# Side-chain choices in a minibinder for a RiboL-PSP-HEPN protein

The target was a RiboL-PSP-HEPN domain-containing protein from Bacteroidota.

Target sequence: MSEEKPPHLNAKQIREGTQKGLKKYENLSFIEQYAMYMGMAQILEFGLKKLFEEKFGGNLDDMERWTLGKTRVELEKKGLRTDFIALLKEVTDSRNHIAHEILANEALMNGMMNKLNVQGGFSKNQRFLWKAINELEHTCFLFDWTNENNGWD

Starting minibinder: MIIIEEIDRVNEDLIVRIITIEIRDSDGNWRGYVILIRELLDDDGNVIDETEVGFDATPPASN

This is the structural model for those sequences.
């Protein structure tokens, strides 16, 4: 039996785990990618609420109206590891930006013009959504790894 | 000593680049810490937004 090093998560595992999560966004339109993104954000939010209940107590019913951002703030108040809190902050900042500023502008432009010039590459809104998707899937992977490896203690 | 490697380009249009940097000690031993850099690129490949986050990838039982 060979001796293995401690099970550190390495860069290859992080890349491959994130890329696996990104596969479901392939060949989707902007609106479809946004819908998938919002769904995955809800899954992360629920997982964080369960973490809060399991580690710090409380009742999931009382957390029902917590947004992802509120959930991050409450976990931060409880002293959850600051490196993961930083990941969540990146995700929530991007999600809020998309929800309030970018999606409305993109949907309006698409509805008004129908023939948007897609030959010039990605719009700024499409680029920002894709970055937000990468942030979310990255964080979801690291959340799952941390759960599986008792990394919250 | 830091061993730095650009590990990830996320699509063929090069609009998001993720760089994961593994941190090793001077003997080259894995320390379990990574630096995660996320970059948003324009059409010419210039970085127009960048964030950096550190993450301890060592399970607590390994401390």

All structures and binding outcomes here were predicted by a computer model, and none was measured.

## 1. R38Y and F55Y

Binder Arg38 (strand 3) and Phe55 (strand 4) had no assignable contacts, since the starting design could not be placed reliably. With both mutations, predicted binding was far better, and this design became the reference.

Tyr38 packed against target Lys131, Asn134, Glu135 and His138, hydrogen-bonding to the histidine. Tyr55 lay among target Arg81, Asp83, Phe84, Leu87, Leu142 and Trp145, and hydrogen-bonded to Thr146. A ring tipped with a hydroxyl plausibly suited these partly polar surfaces, though this round could not apportion the credit.

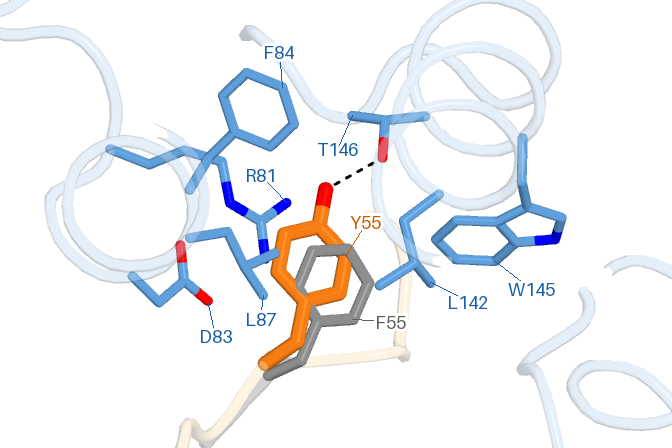
F55Y, old side chain gray and new orange, with target residues including Phe84, Trp145 and Thr146 in blue. Throughout, dashed lines are the polar contacts of just the one model drawn; the text counts only contacts that most of the models share.

## 2. E6P and L40A

Binder Glu6 (strand 1) formed a salt bridge with target Arg15, while Leu40 (strand 3) touched target Arg127, Phe128 and Lys131. The mutant was predicted to fall far short of the reference.

It had no dependable pose. Proline can disrupt a strand and alanine offers little packing surface, so either could have been responsible.

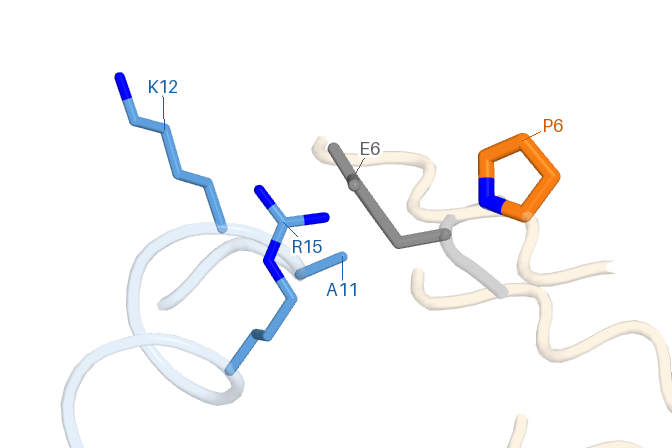
E6P laid onto the earlier pose, beside target Ala11, Lys12 and Arg15.

## 3. E6D and D49Q

Binder Glu6 paired with target Arg15; Asp49 (strand 4) paired with target Lys131 and touched Phe128. The computed call was far worse.

The binder's placement became uncertain. Aspartate's shorter reach or glutamine's lack of charge might have broken a salt bridge, but the effects were not separated.

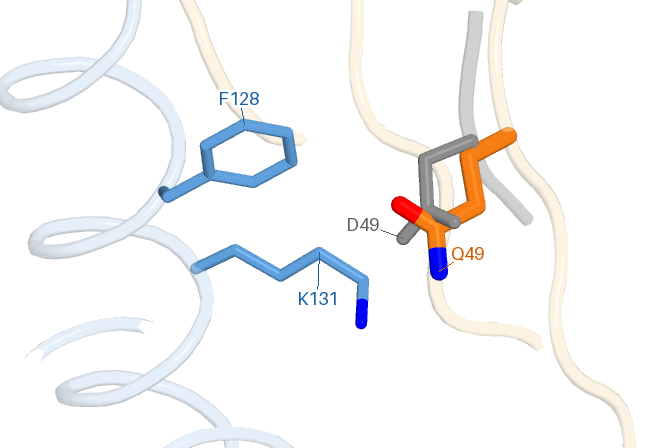
D49Q with target Phe128 and Lys131.

## 4. N11H

Binder Asn11, on strand 1, only grazed target Trp130. The model's guess was that histidine greatly weakened binding.

No reliable pose emerged, a result that so marginal a contact did not explain.

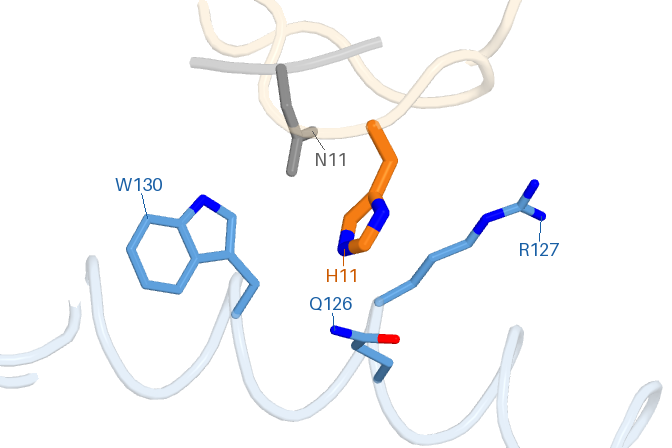
N11H superimposed on the earlier pose, near target Gln126, Arg127 and Trp130.

## 5. P59G

Pro59, in a binder loop, rested against target Pro7 and Trp145. With glycine there, the design was expected to bind far worse.

The model could not settle on a complex. Removing the ring probably sacrificed both nonpolar packing and loop rigidity.

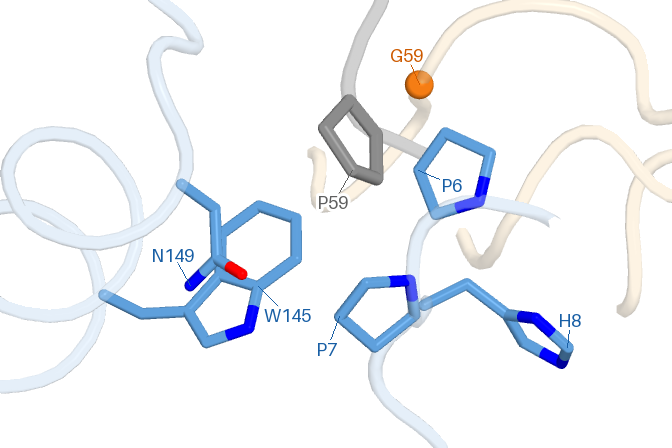
P59G laid onto the earlier pose, with target Pro7, His8 and Trp145.

## 6. V53E and A57M

Binder Val53 (strand 4) touched target Leu87, and loop residue Ala57 met target Leu9 through packing and a backbone-to-backbone hydrogen bond. The mutant badly underperformed the reference in the prediction.

Its position was unresolved. A charge beside a leucine, or extra bulk beside paired backbones, could each have disturbed the fit.

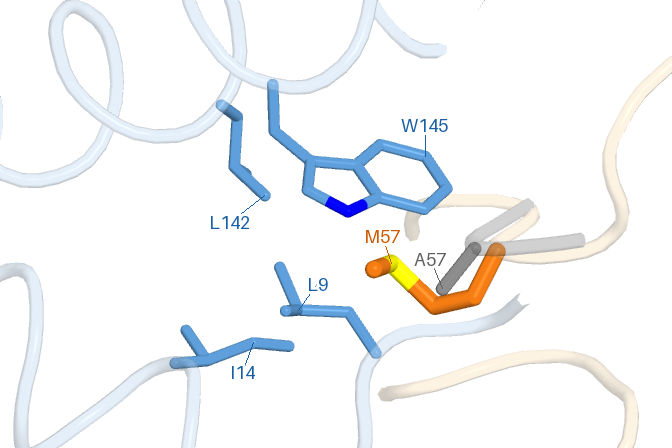
A57M with target Leu9, Ile14, Leu142 and Trp145.

## 7. V34T and L36Q

On binder strand 3, Val34 touched target Ile14 and Leu36 touched target His138. The modelled verdict was far worse.

Both new residues kept those partners, while binder Tyr55 gained a hydrogen bond to target Arg81 and lost its packing on Trp145. One or both positions apparently preferred a nonpolar side chain, perhaps because shielding polar groups from water is costly.

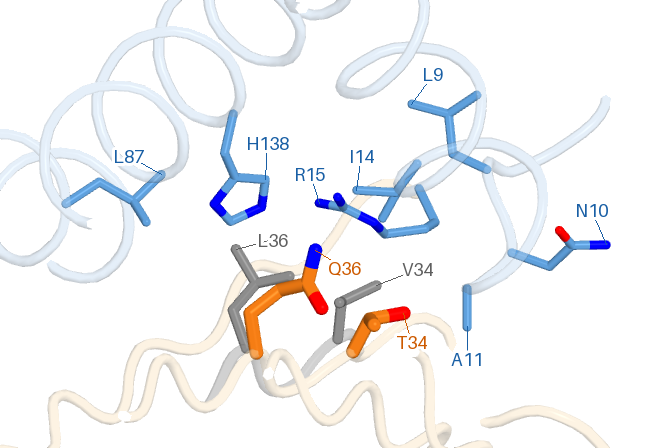
V34T and L36Q near target Ile14, Leu87 and His138.

## 8. R24K and L36E

Binder Arg24 (strand 2) had no consistent target partner, whereas Leu36 lay against target His138. The pair of mutations was expected to weaken binding sharply.

No trustworthy pose remained. Placing a charge at position 36 seemed the likelier cause, although R24K was not tested alone.

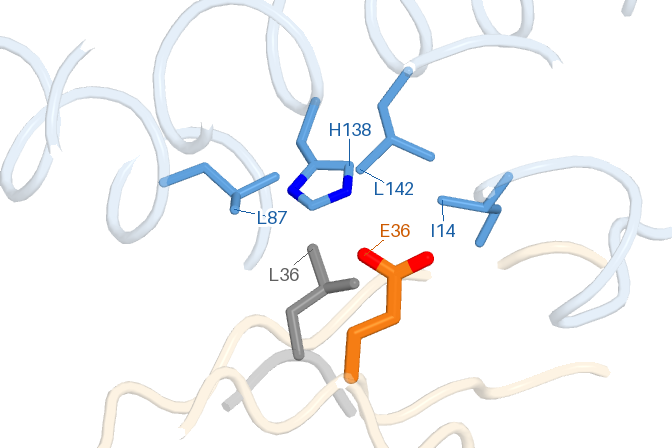
L36E overlaid on the earlier pose, with target Ile14, Leu87, His138 and Leu142.

## 9. D13F

Asp13, in a binder loop, packed against target Arg127 and formed a salt bridge with it. With phenylalanine substituted, predicted binding was better, and the mutation joined both tyrosines in the reference.

Phe13 touched target Arg127 and Trp130. Aromatic rings can pack well against both arginine and tryptophan, which probably outweighed the lost charge pair.

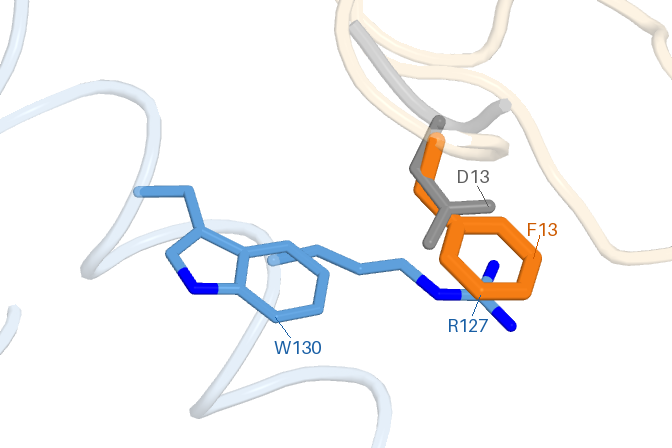
D13F with target Arg127 and Trp130.

## 10. L40M

Binder Leu40 sat against target Arg127, Phe128 and Lys131. The methionine variant roughly matched the reference in computed binding and was not kept.

Met40 held the same partners, suggesting that a similarly sized nonpolar side chain sufficed. Binder Asp49 lost its salt bridge to target Lys131 at no evident cost.

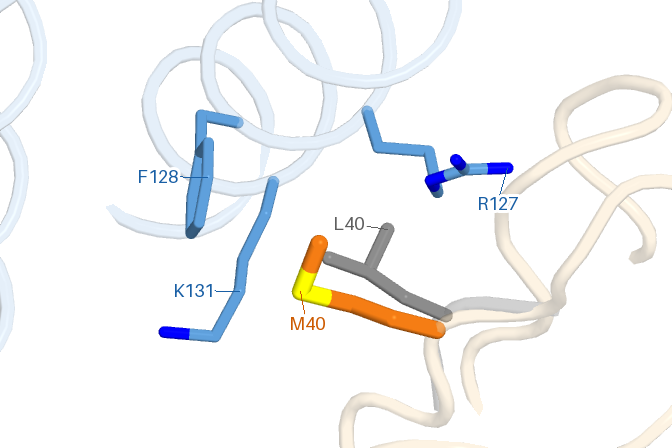
L40M with target Arg127, Phe128 and Lys131.

## 11. E22A

Binder Glu22, on strand 2, formed a salt bridge with target Lys5 and touched His8. The predicted call for alanine was far worse.

The binder could no longer be placed with confidence. The long acidic side chain probably helped secure the target's N-terminal loop.

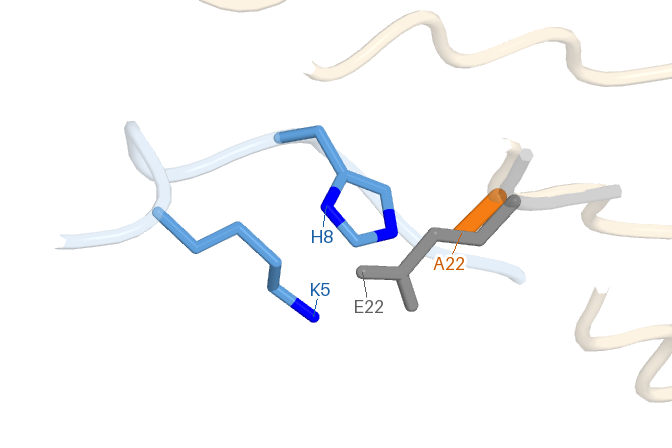
E22A laid onto the earlier pose, beside target Lys5 and His8.

## 12. L36W

In this reference, binder Leu36 lightly brushed target Leu87, His138 and Leu142. The model suggested that tryptophan made binding much weaker.

Trp36 packed against all of them and hydrogen-bonded to His138. Some packing was gained elsewhere too, but binder Glu6, Val16 and Ile18 lost interactions with target Arg15, Asn134 and Ile14, respectively. The bulky ring may have wedged other parts of the interface apart.

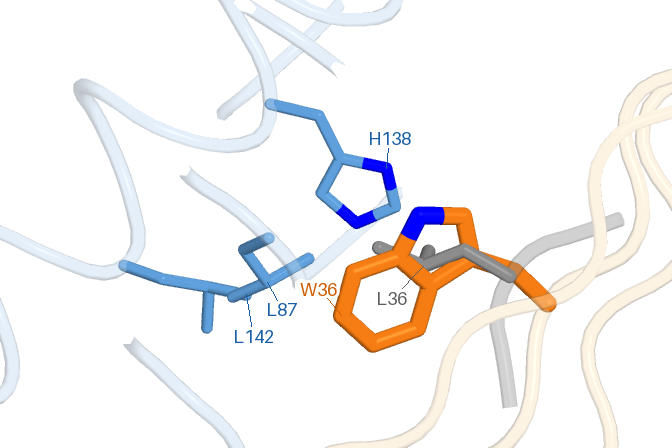
L36W with target Leu87, His138 and Leu142.

## 13. D42E and D56V

Binder loop residue Asp42 hardly reached target Arg127; Asp56 (strand 4) hydrogen-bonded through its backbone to target Arg81 and Asp83. With both mutations, the design was predicted to bind about equally well, so the reference stayed.

Val56 kept the backbone bonds, which evidently did not require aspartate. Glu42 gained a salt bridge to target Arg127, but with other contacts gained and lost, no net benefit appeared.

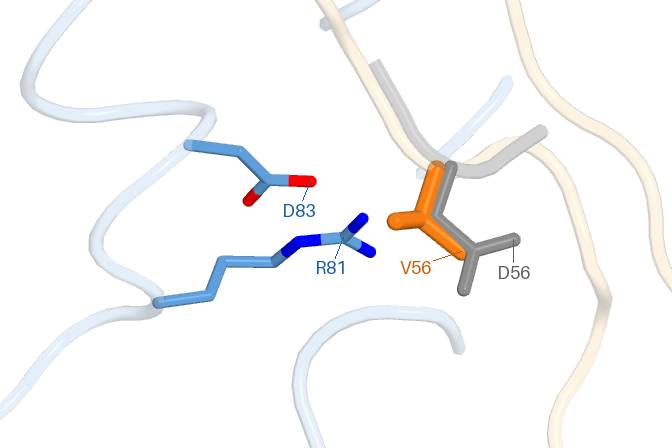
D56V with target Arg81 and Asp83.

## 14. T51F

Binder Thr51, on strand 4, touched target Glu90 and hydrogen-bonded to Lys131. The phenylalanine variant trailed far behind the reference in predicted binding.

Phe51 still touched target Glu90 but could not make the hydrogen bond, and binder Val16 and Val53 lost packing. A small hydroxyl-bearing residue seemed better suited to this charged patch.

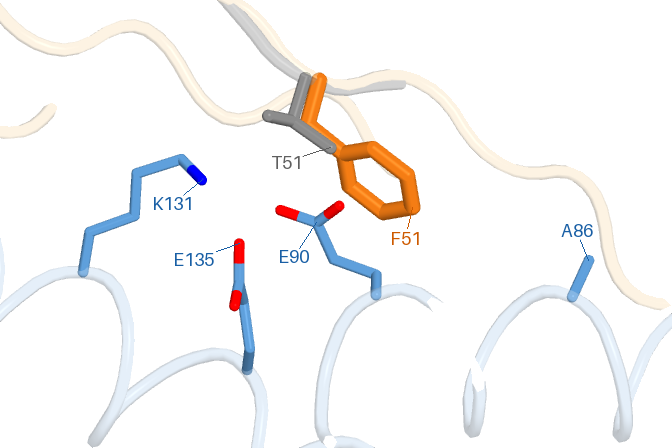
T51F with target Ala86, Glu90, Lys131 and Glu135.

## 15. T20Y

Binder Thr20, on strand 2, lay against target Asn10 and hydrogen-bonded to the backbone of Ala11. The computed verdict on tyrosine was far worse.

Tyr20 packed against target Ala11 and Ile14 without that bond, while binder Ile18 lost contact with Ile14. Tyrosine's hydroxyl probably sat too far out to replace threonine's.

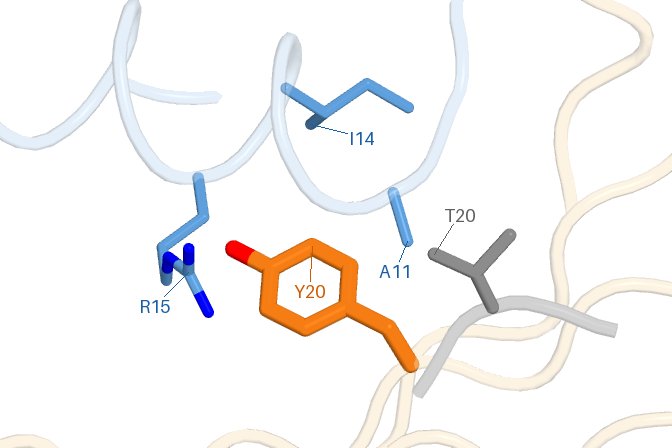
T20Y, with the old binder laid onto the new pose, near target Ala11, Ile14 and Arg15.

## 16. V53Q

Binder Val53 touched target Leu87 and Glu90. The expectation from the model was that glutamine weakened binding.

Gln53 retained only target Leu87. Compact, strand-favoring valine likely fitted better than a longer polar residue, consistent with round 6.

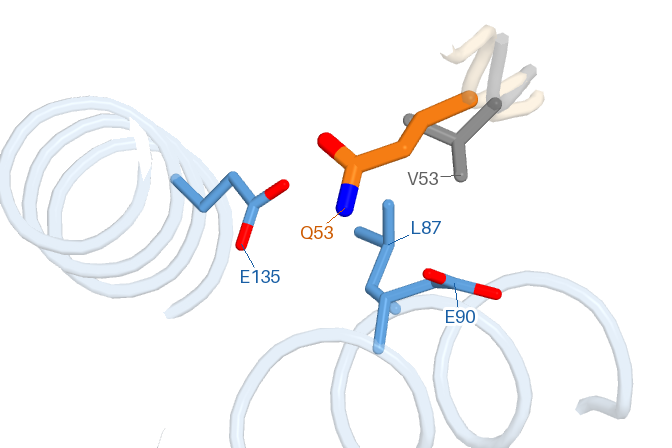
V53Q with target Leu87, Glu90 and Glu135.

## 17. Y55F

Binder Tyr55 occupied the site around target Phe84, Leu142 and Trp145 and hydrogen-bonded to Thr146. With phenylalanine restored, predicted binding was far worse.

Phe55 kept most of the packing but lost target Trp145 and the Thr146 bond. Among other shifts, binder Glu22 lost its salt bridge to target Lys5. This mutation isolated the hydroxyl, which appeared to help position the binder.

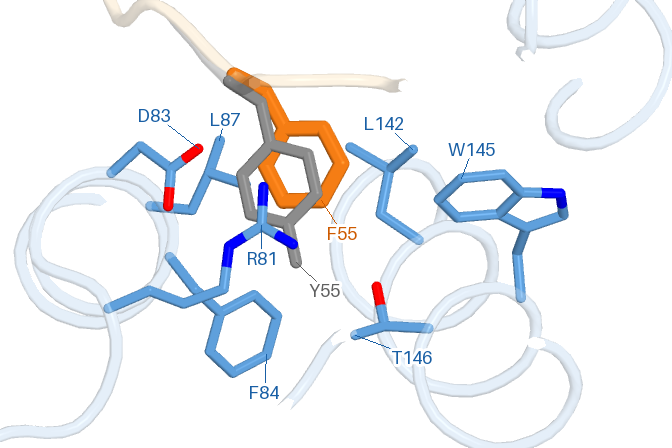
Y55F with target Phe84, Leu87, Leu142, Trp145 and Thr146.

## What the target wanted

The best design carried D13F, R38Y and F55Y. It had a confidently modelled interface and far better predicted binding than the start.

Final sequence: MIIIEEIDRVNEFLIVRIITIEIRDSDGNWRGYVILIYELLDDDGNVIDETEVGYDATPPASN

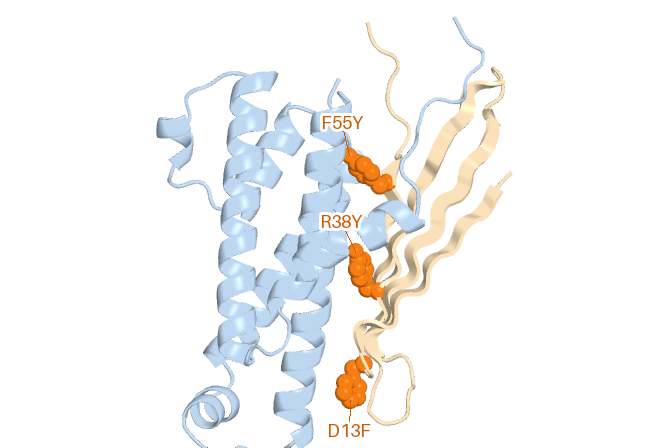
The final complex, target pale blue and binder pale orange, with the side chains changed by D13F, R38Y and F55Y as orange spheres.

The predictions favored aromatic binder residues at three sites: Tyr55 with its hydroxyl reaching target Thr146, Phe13 against target Arg127 and Trp130, and Tyr38 beside target His138, though Tyr38 was never tested alone. Around them, they favored an acidic residue at binder position 22, small hydrogen-bonding threonines at 20 and 51, proline at 59, and modestly sized nonpolar side chains at 36, 40 and 53. Keeping binder Asn11 was favored for unclear reasons, while the evidence for Glu6 was indirect.

Methionine at 40 and the paired mutations at 42 and 56 were tolerated without gain. The predictions argued against large rings at 20, 36 and 51, and against long polar side chains at 53 and probably 36, even where the new residue kept or added contacts.